Nanobody variants against an AlpA family phage regulatory protein

The surface covered by this nanobody was a mostly helical patch, with adjoining loops, on an AlpA family phage regulatory protein from Burkholderiaceae. It mixed aromatic and aliphatic side chains with charged ones.

Target sequence: MMSNPLRKIPPGANCLTPKEAYTKFSRQKSWLWDRLKSDATFPRPIYLGPRAPVFLEHELDAWLCSFFDQNN

Starting nanobody: EVQLLESGGGLVQPGGSLRLSCAASGFTFSLYFMSWVRQAPGKGPEWVSGIGGGTGYTYYADSVKGRFTISRDNSKNTLYLQMNSLRAEDTAVYYCARPVFGPDGHGGPSAYRGQGTLVTVSS

A model of the two together, with the target as the first chain:
Amino acid sequence: MMSNPLRKIPPGANCLTPKEAYTKFSRQKSWLWDRLKSDATFPRPIYLGPRAPVFLEHELDAWLCSFFDQNN
Amino acid sequence: EVQLLESGGGLVQPGGSLRLSCAASGFTFSLYFMSWVRQAPGKGPEWVSGIGGGTGYTYYADSVKGRFTISRDNSKNTLYLQMNSLRAEDTAVYYCARPVFGPDGHGGPSAYRGQGTLVTVSS
């Protein structure tokens, strides 16, 4: 499974800008890009244009939920 | 500042129902994944349920699937947990939680939590 810009946006999906994505986790821009660089499990953005990445909120939420199964 | 205030706990017989509420303030509620976590006497915390901000996708621990329903009203900054078919083992303090990550990439998130609301299921 690849989270590259060729993926379709599911109907009803909520798209977040990079700023909205790192704000969602109470972090800063550098944290988000570090996640993308160093954590292969972190969701990849979809590109709406050459410099317009967006993140699917449900993918970010699913990634977050994976920690609850591990940590109780 | 982030504030979470749980309410709706009480004493109920097995098979009964309760609805928990959590009033949130100090942040843009609709952006955040929200959870219920419970802690039974003498046990560690147990994640119960979660709900996404925008899409409202819901997630449940196996122990509560089919009995509990998480929901939210973003216009009222309120998170809910409808608990049906309650059992003695559901007795716990229930916390509303907003997960938060540390500055580096290691480990999982911690959470903002309220003071909790006690649910006692007893004959």

All structures were predicted, and every change in binding was computed from them rather than measured. Numbering runs sequentially along each chain, without an antibody scheme. Each candidate carried substitutions in the incumbent, the best nanobody up to that point.

Scoring Tyr59 to Gln suggested essentially unchanged binding. The CDR2 tyrosine had rested on target Cys65, whereas glutamine only grazed target Cys65 and Asp69. The pose shifted, and binder Tyr57 left target His58. These losses did not explain the even result, and the incumbent stayed.

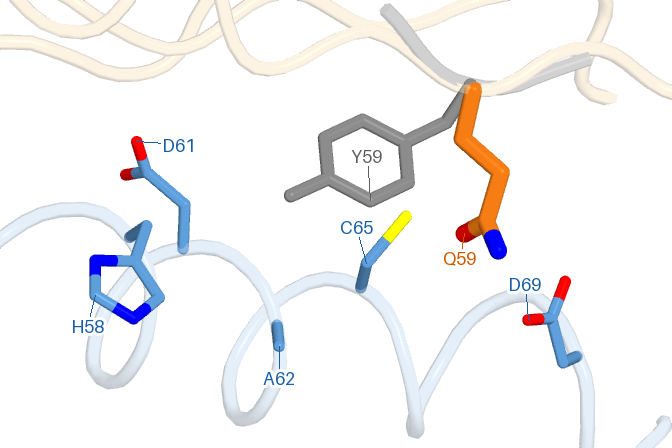
Tyr59 to Gln, with the old side chain gray, the new one orange, and target residues including His58, Cys65 and Asp69 blue. Here and below, any dashes link polar atoms that lie close in one sampled model; the description keeps to bonds found in a majority of the models.

Asp104 to Gly, set against the incumbent, was predicted to be about equivalent. The CDR3 aspartate had only brushed target Trp31, so there may have been little to lose. The glycine variant's pose was uncertain, and it was not kept.

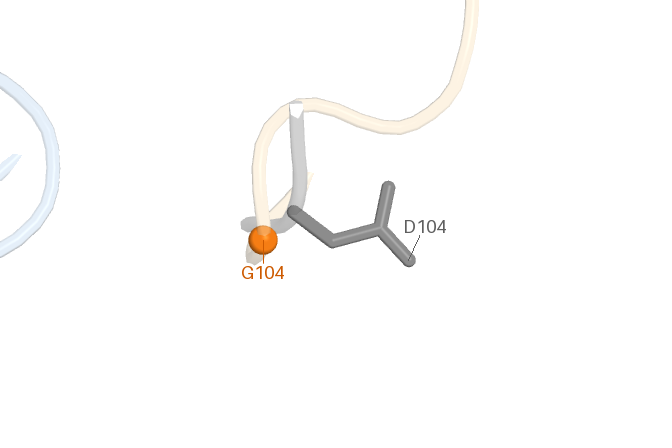
Asp104 to Gly, with no target residue close enough to draw.

Next to the incumbent, the Gly54 to Arg variant was predicted to bind better. This CDR2 position kept its backbone hydrogen bond to target Glu57 and now laid a side chain against target Asn14. In CDR1, binder Leu31 also gained contact with target Glu20, Thr23 and Lys24, so the benefit may have been spread over both loops. Arg54 was carried forward.

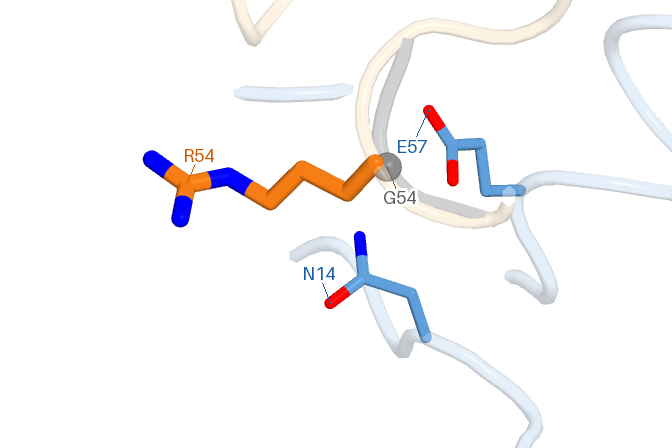
Gly54 to Arg, with target Asn14 and Glu57.

The paired substitutions Leu31 to Asp and Pro99 to Ala greatly reduced predicted affinity and left no reliable pose. The leucine had lain against target Glu20, Thr23 and Lys24, and the CDR3 proline against target Leu64 and Phe68. Aspartate might have repelled that glutamate, and alanine offered less nonpolar surface, but the two effects could not be separated.

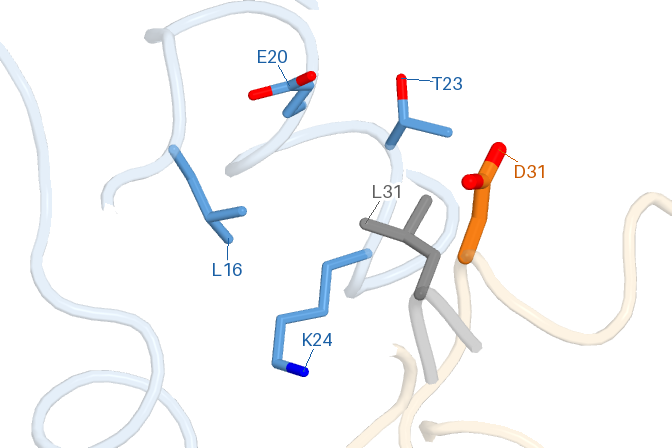
Leu31 to Asp, with target Leu16, Glu20, Thr23 and Lys24.

Gly108 to Ser was computed to be strongly unfavorable for binding. This CDR3 glycine had hardly touched target Phe67, so lost contact was a poor explanation. The variant could not be placed with confidence; perhaps the loop needed a backbone shape that glycine adopts most easily.

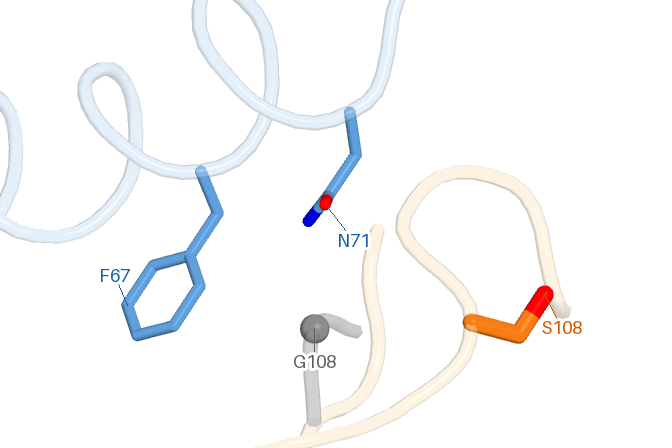
Gly108 to Ser, laid onto the incumbent's pose, with target Phe67 and Asn71.

When Phe33 to Leu was modeled, the complex was greatly destabilized. The CDR1 ring had spanned target Asp61, Leu64, Cys65 and Phe68 along one helix face. Leucine is hydrophobic too, but smaller and not flat, and probably could not cover that stretch. No dependable pose emerged.

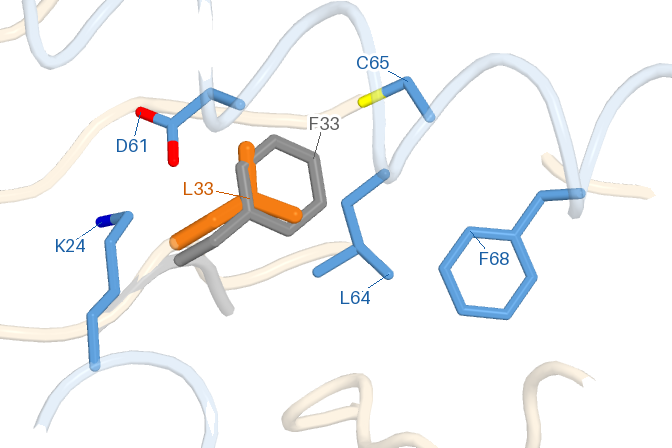
Phe33 to Leu, with target Asp61, Leu64, Cys65 and Phe68.

Scoring Leu31 to Ile suggested poorer binding. Isoleucine has the same size as leucine but branches nearer the backbone, which may have spoiled the fit against target Glu20, Thr23 and Lys24. Its own contacts remained unresolved.

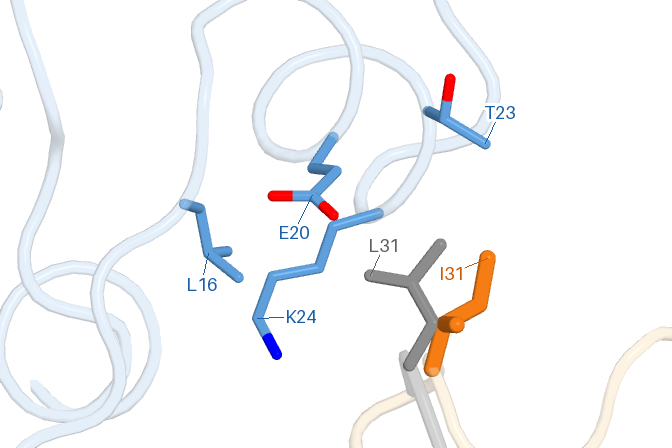
Leu31 to Ile, with target Leu16, Glu20, Thr23 and Lys24.

Gly102 to Pro with Gly108 to Phe, versus the incumbent, gave weaker predicted binding. Both CDR3 glycines had made only glancing contact, the first with target Arg27 and Trp31 and the second with target Phe67. Added stiffness or bulk could have distorted the loop, but the pose was uncertain and neither substitution was tested alone.

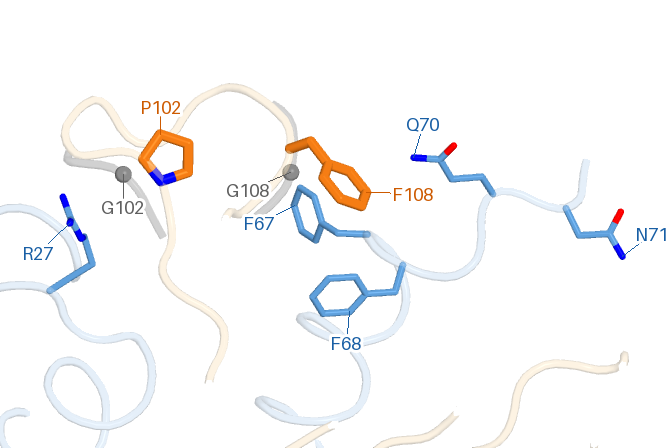
Gly102 to Pro and Gly108 to Phe, with target Arg27, Phe67 and Phe68.

Next to the incumbent, the Pro109 to Trp variant was predicted to bind far worse. The compact CDR3 proline had sat against target Leu64 and Phe67. Tryptophan, for which no clear pose was found, offered more hydrophobic surface but gave up the backbone constraint that may have shaped this contact.

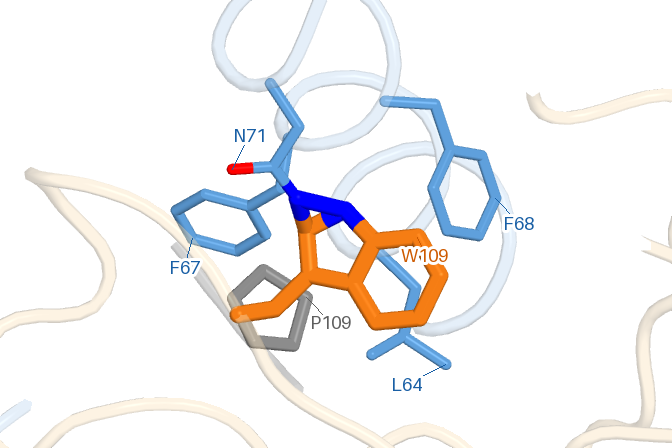
Pro109 to Trp, with target Leu64, Phe67 and Phe68.

Together, the Leu31 to Val and Pro103 to Tyr substitutions sharply reduced predicted affinity and left the placement in doubt. Valine had less reach toward target Glu20, Thr23 and Lys24, and it shared isoleucine's early branch. Tyrosine replaced a CDR3 proline that had leaned on target Arg27. Either change could have been responsible.

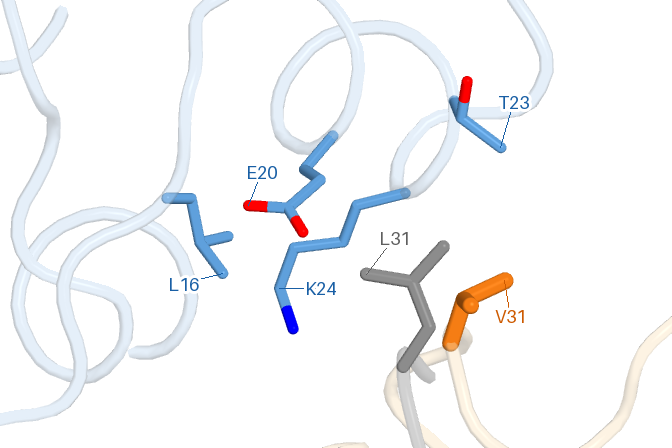
Leu31 to Val, with target Leu16, Glu20, Thr23 and Lys24.

For modeled binding, Thr55 to Tyr was unfavorable. The CDR2 threonine had fitted against target Asn14 and Glu57, with its backbone hydrogen-bonded to the latter. A large ring may have crowded that arrangement, though there was no trustworthy pose to check.

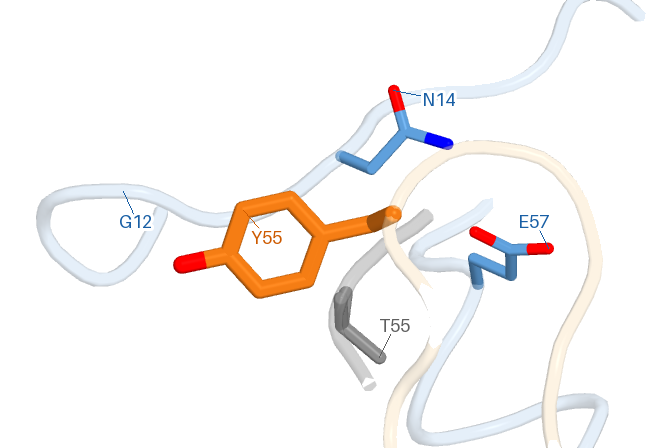
Thr55 to Tyr, with target Gly12, Asn14 and Glu57.

When Pro109 to Val was modeled, the complex was severely destabilized and its geometry became unclear. Valine is nonpolar and close to proline in size, yet it could not stand in beside target Leu64 and Phe67. Taken with the tryptophan result, this pointed to a need for proline's ring and fixed backbone.

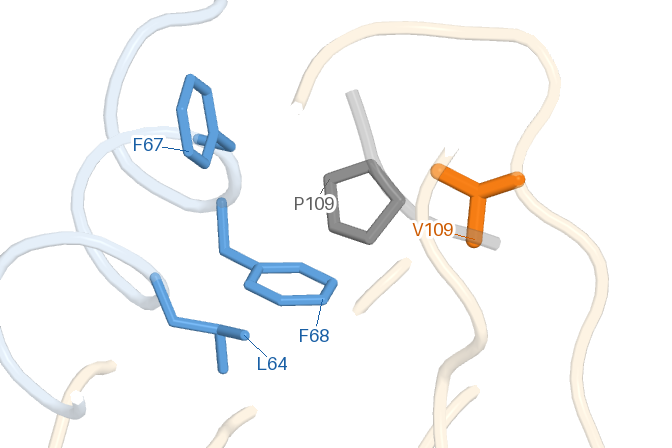
Pro109 to Val, with target Leu64, Phe67 and Phe68.

Scoring Pro99 to Gly suggested much poorer binding, with no settled pose. Glycine removed the ring that had met target Leu64 and Phe68, and it probably loosened the start of CDR3. Unlike the earlier pair containing Ala99, this candidate showed that replacing the proline could be costly on its own.

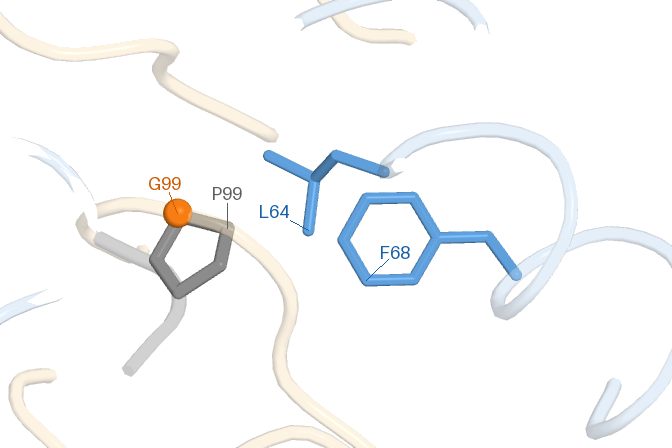
Pro99 to Gly, laid onto the incumbent's pose, with target Leu64 and Phe68.

Ala111 to Tyr, set against the incumbent, gave far stronger predicted binding. The alanine, late in CDR3, had made no consistent contact, while tyrosine reached target Phe68. Its ring likely extended the hydrophobic cover that binder Phe33 and Pro99 already gave that residue. This candidate became the incumbent, carrying Arg54 and Tyr111.

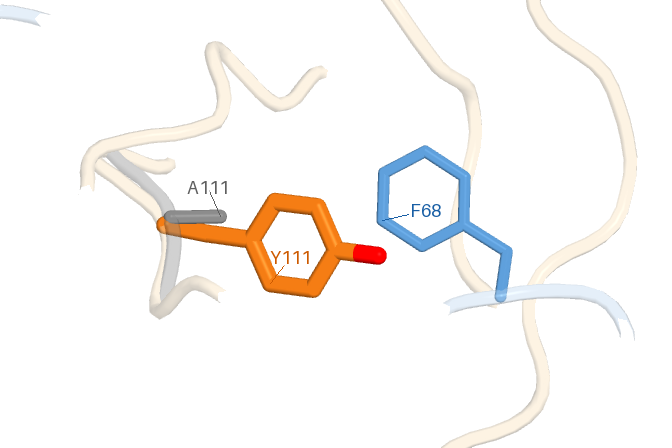
Ala111 to Tyr, with target Phe68.

Next to that incumbent, the variant with Gly105 to Pro and Gly107 to Ala was predicted to bind better. In CDR3, Gly105 had only skimmed target Trp31 and Arg35, and proline now packed against both. Position 107 went from a faint touch on target Phe67 to no steady contact. Proline rings sit well on aromatic faces, which offered one explanation, but alanine might also have steadied the loop. Both were carried forward, their shares unknown.

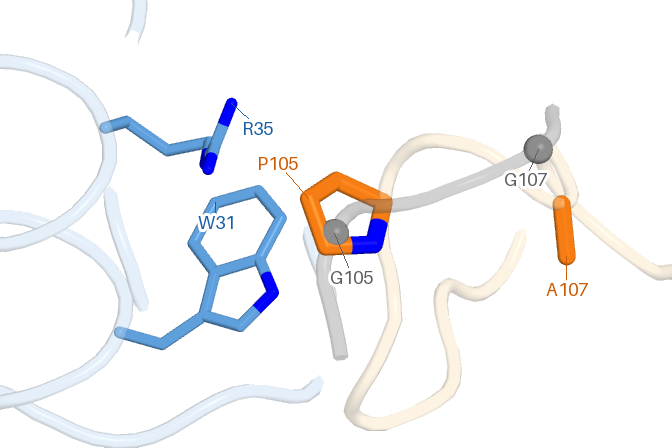
Gly105 to Pro and Gly107 to Ala, with target Trp31 and Arg35.

The Gly52 to Ile substitution greatly reduced predicted affinity. The CDR2 glycine had lain just within reach of target Glu57 and Asp61. The variant had no convincing pose, but a bulky nonpolar group plausibly found neither room nor suitable partners beside those acids.

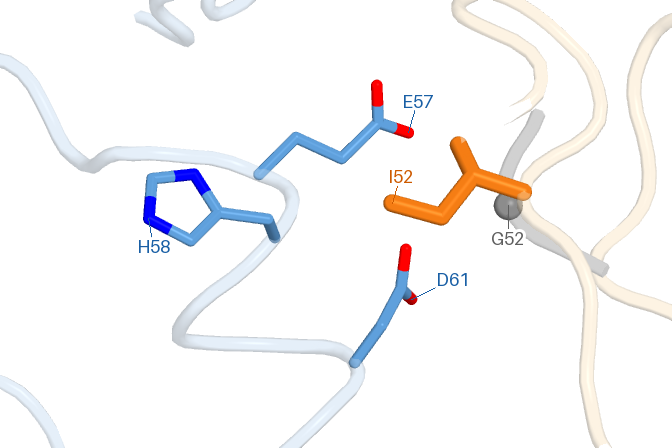
Gly52 to Ile, with target Glu57, His58 and Asp61.

Phe33 to Leu with Pro103 to Gly was computed to be highly unfavorable, and the complex was poorly defined. The pair removed the aromatic ring from target Asp61, Leu64, Cys65 and Phe68, and the proline from target Arg27. Leu33 alone had been very costly in an earlier incumbent, so this said little about Gly103.

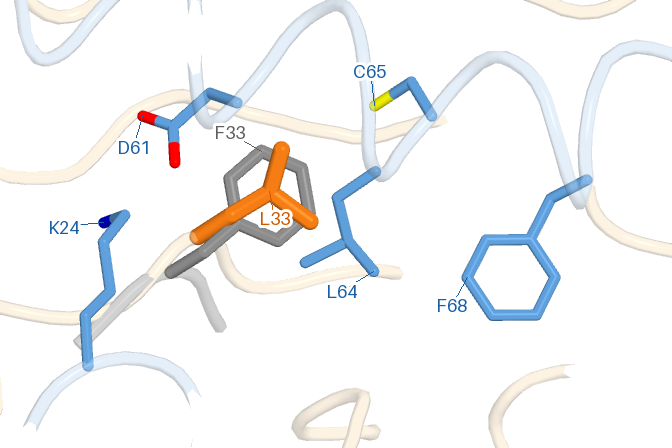
Phe33 to Leu, with target Lys24, Asp61, Leu64, Cys65 and Phe68.

When Gly108 to Pro was modeled, the complex was greatly destabilized. The light touch on target Phe67 disappeared, and other changes ran along CDR3. Binder Val100 left target Ser26, and binder Pro105 left target Trp31 and Arg35, although binder Gly102 gained a backbone hydrogen bond to target Arg27. This suggested a reshaped loop, consistent with the losses in the candidates containing Ser108 or Phe108.

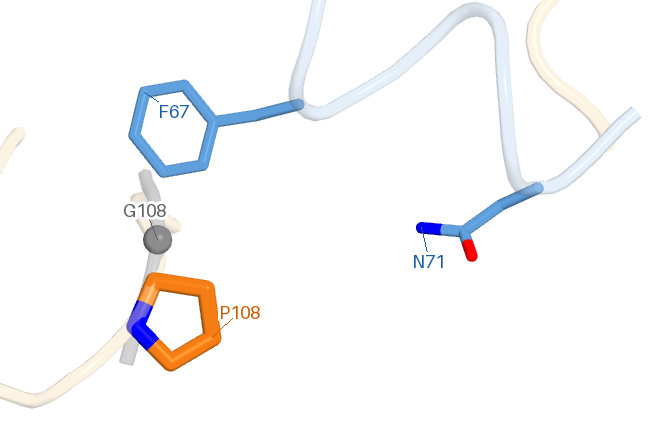
Gly108 to Pro, with target Phe67 and Asn71.

Scoring Phe33 to Tyr suggested much poorer binding. The ring still covered target Asp61, Leu64, Cys65 and Phe68. Binder Gly53 lost its backbone hydrogen bond to target Glu57, but binder Thr55 gained a hydrogen bond to that residue and contact with target Asn14, and binder Trp47 reached target Cys65. These exchanges did not explain so large a loss; burying the added hydroxyl may have been the cost.

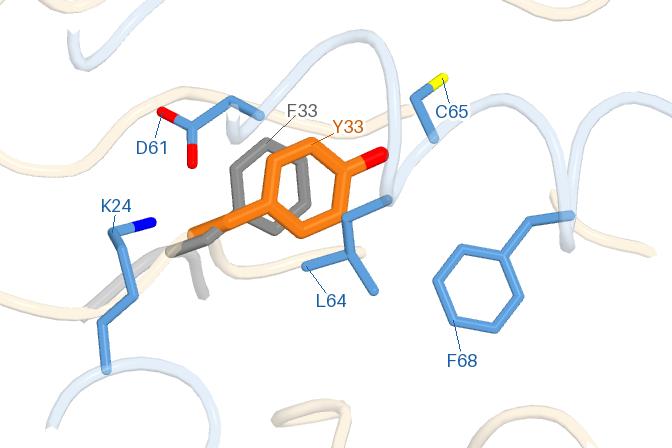
Phe33 to Tyr, with target Asp61, Leu64, Cys65 and Phe68.

The best design overall combined Gly54 to Arg, Gly105 to Pro, Gly107 to Ala and Ala111 to Tyr. It was predicted to bind far better than the starting nanobody, and its interface was modeled with confidence.

Final nanobody: EVQLLESGGGLVQPGGSLRLSCAASGFTFSLYFMSWVRQAPGKGPEWVSGIGGRTGYTYYADSVKGRFTISRDNSKNTLYLQMNSLRAEDTAVYYCARPVFGPDPHAGPSYYRGQGTLVTVSS

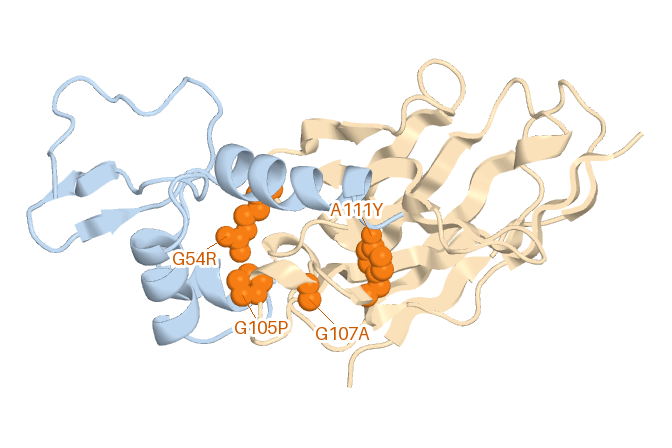
The whole final complex, with the target pale blue, the binder pale orange and the side chains that differ from the start as orange spheres.

The predictions favored close hydrophobic cover of the target helix bearing Leu64, Phe67 and Phe68. On the binder, this came from Phe33, Pro99, Pro109, framework Trp47 and an aromatic ring at position 111. Binder Phe101, never varied, bridged from that helix to target Phe25, Arg27 and Trp31. Binder Pro105, introduced with Ala107, extended the cover over target Trp31 and Arg35.

On the more polar side, the favored design held target Glu57 through the backbone of binder residues 53 to 55. Binder Arg54 lay against target Asn14 and, in the final model, formed a salt bridge with target Glu20. Leucine was the preferred side chain at binder position 31, while the untested binder residues Tyr32 and Arg98 hydrogen-bonded to the target's Thr23 backbone and Ser26, respectively.

The predictions disfavored added bulk at binder positions 52 and 55, loss of the prolines at 99 and 109, and even conservative replacements for Phe33 or Leu31. They also favored keeping binder Gly108, which made almost no contact but appeared to let CDR3 take the shape that fitted this target.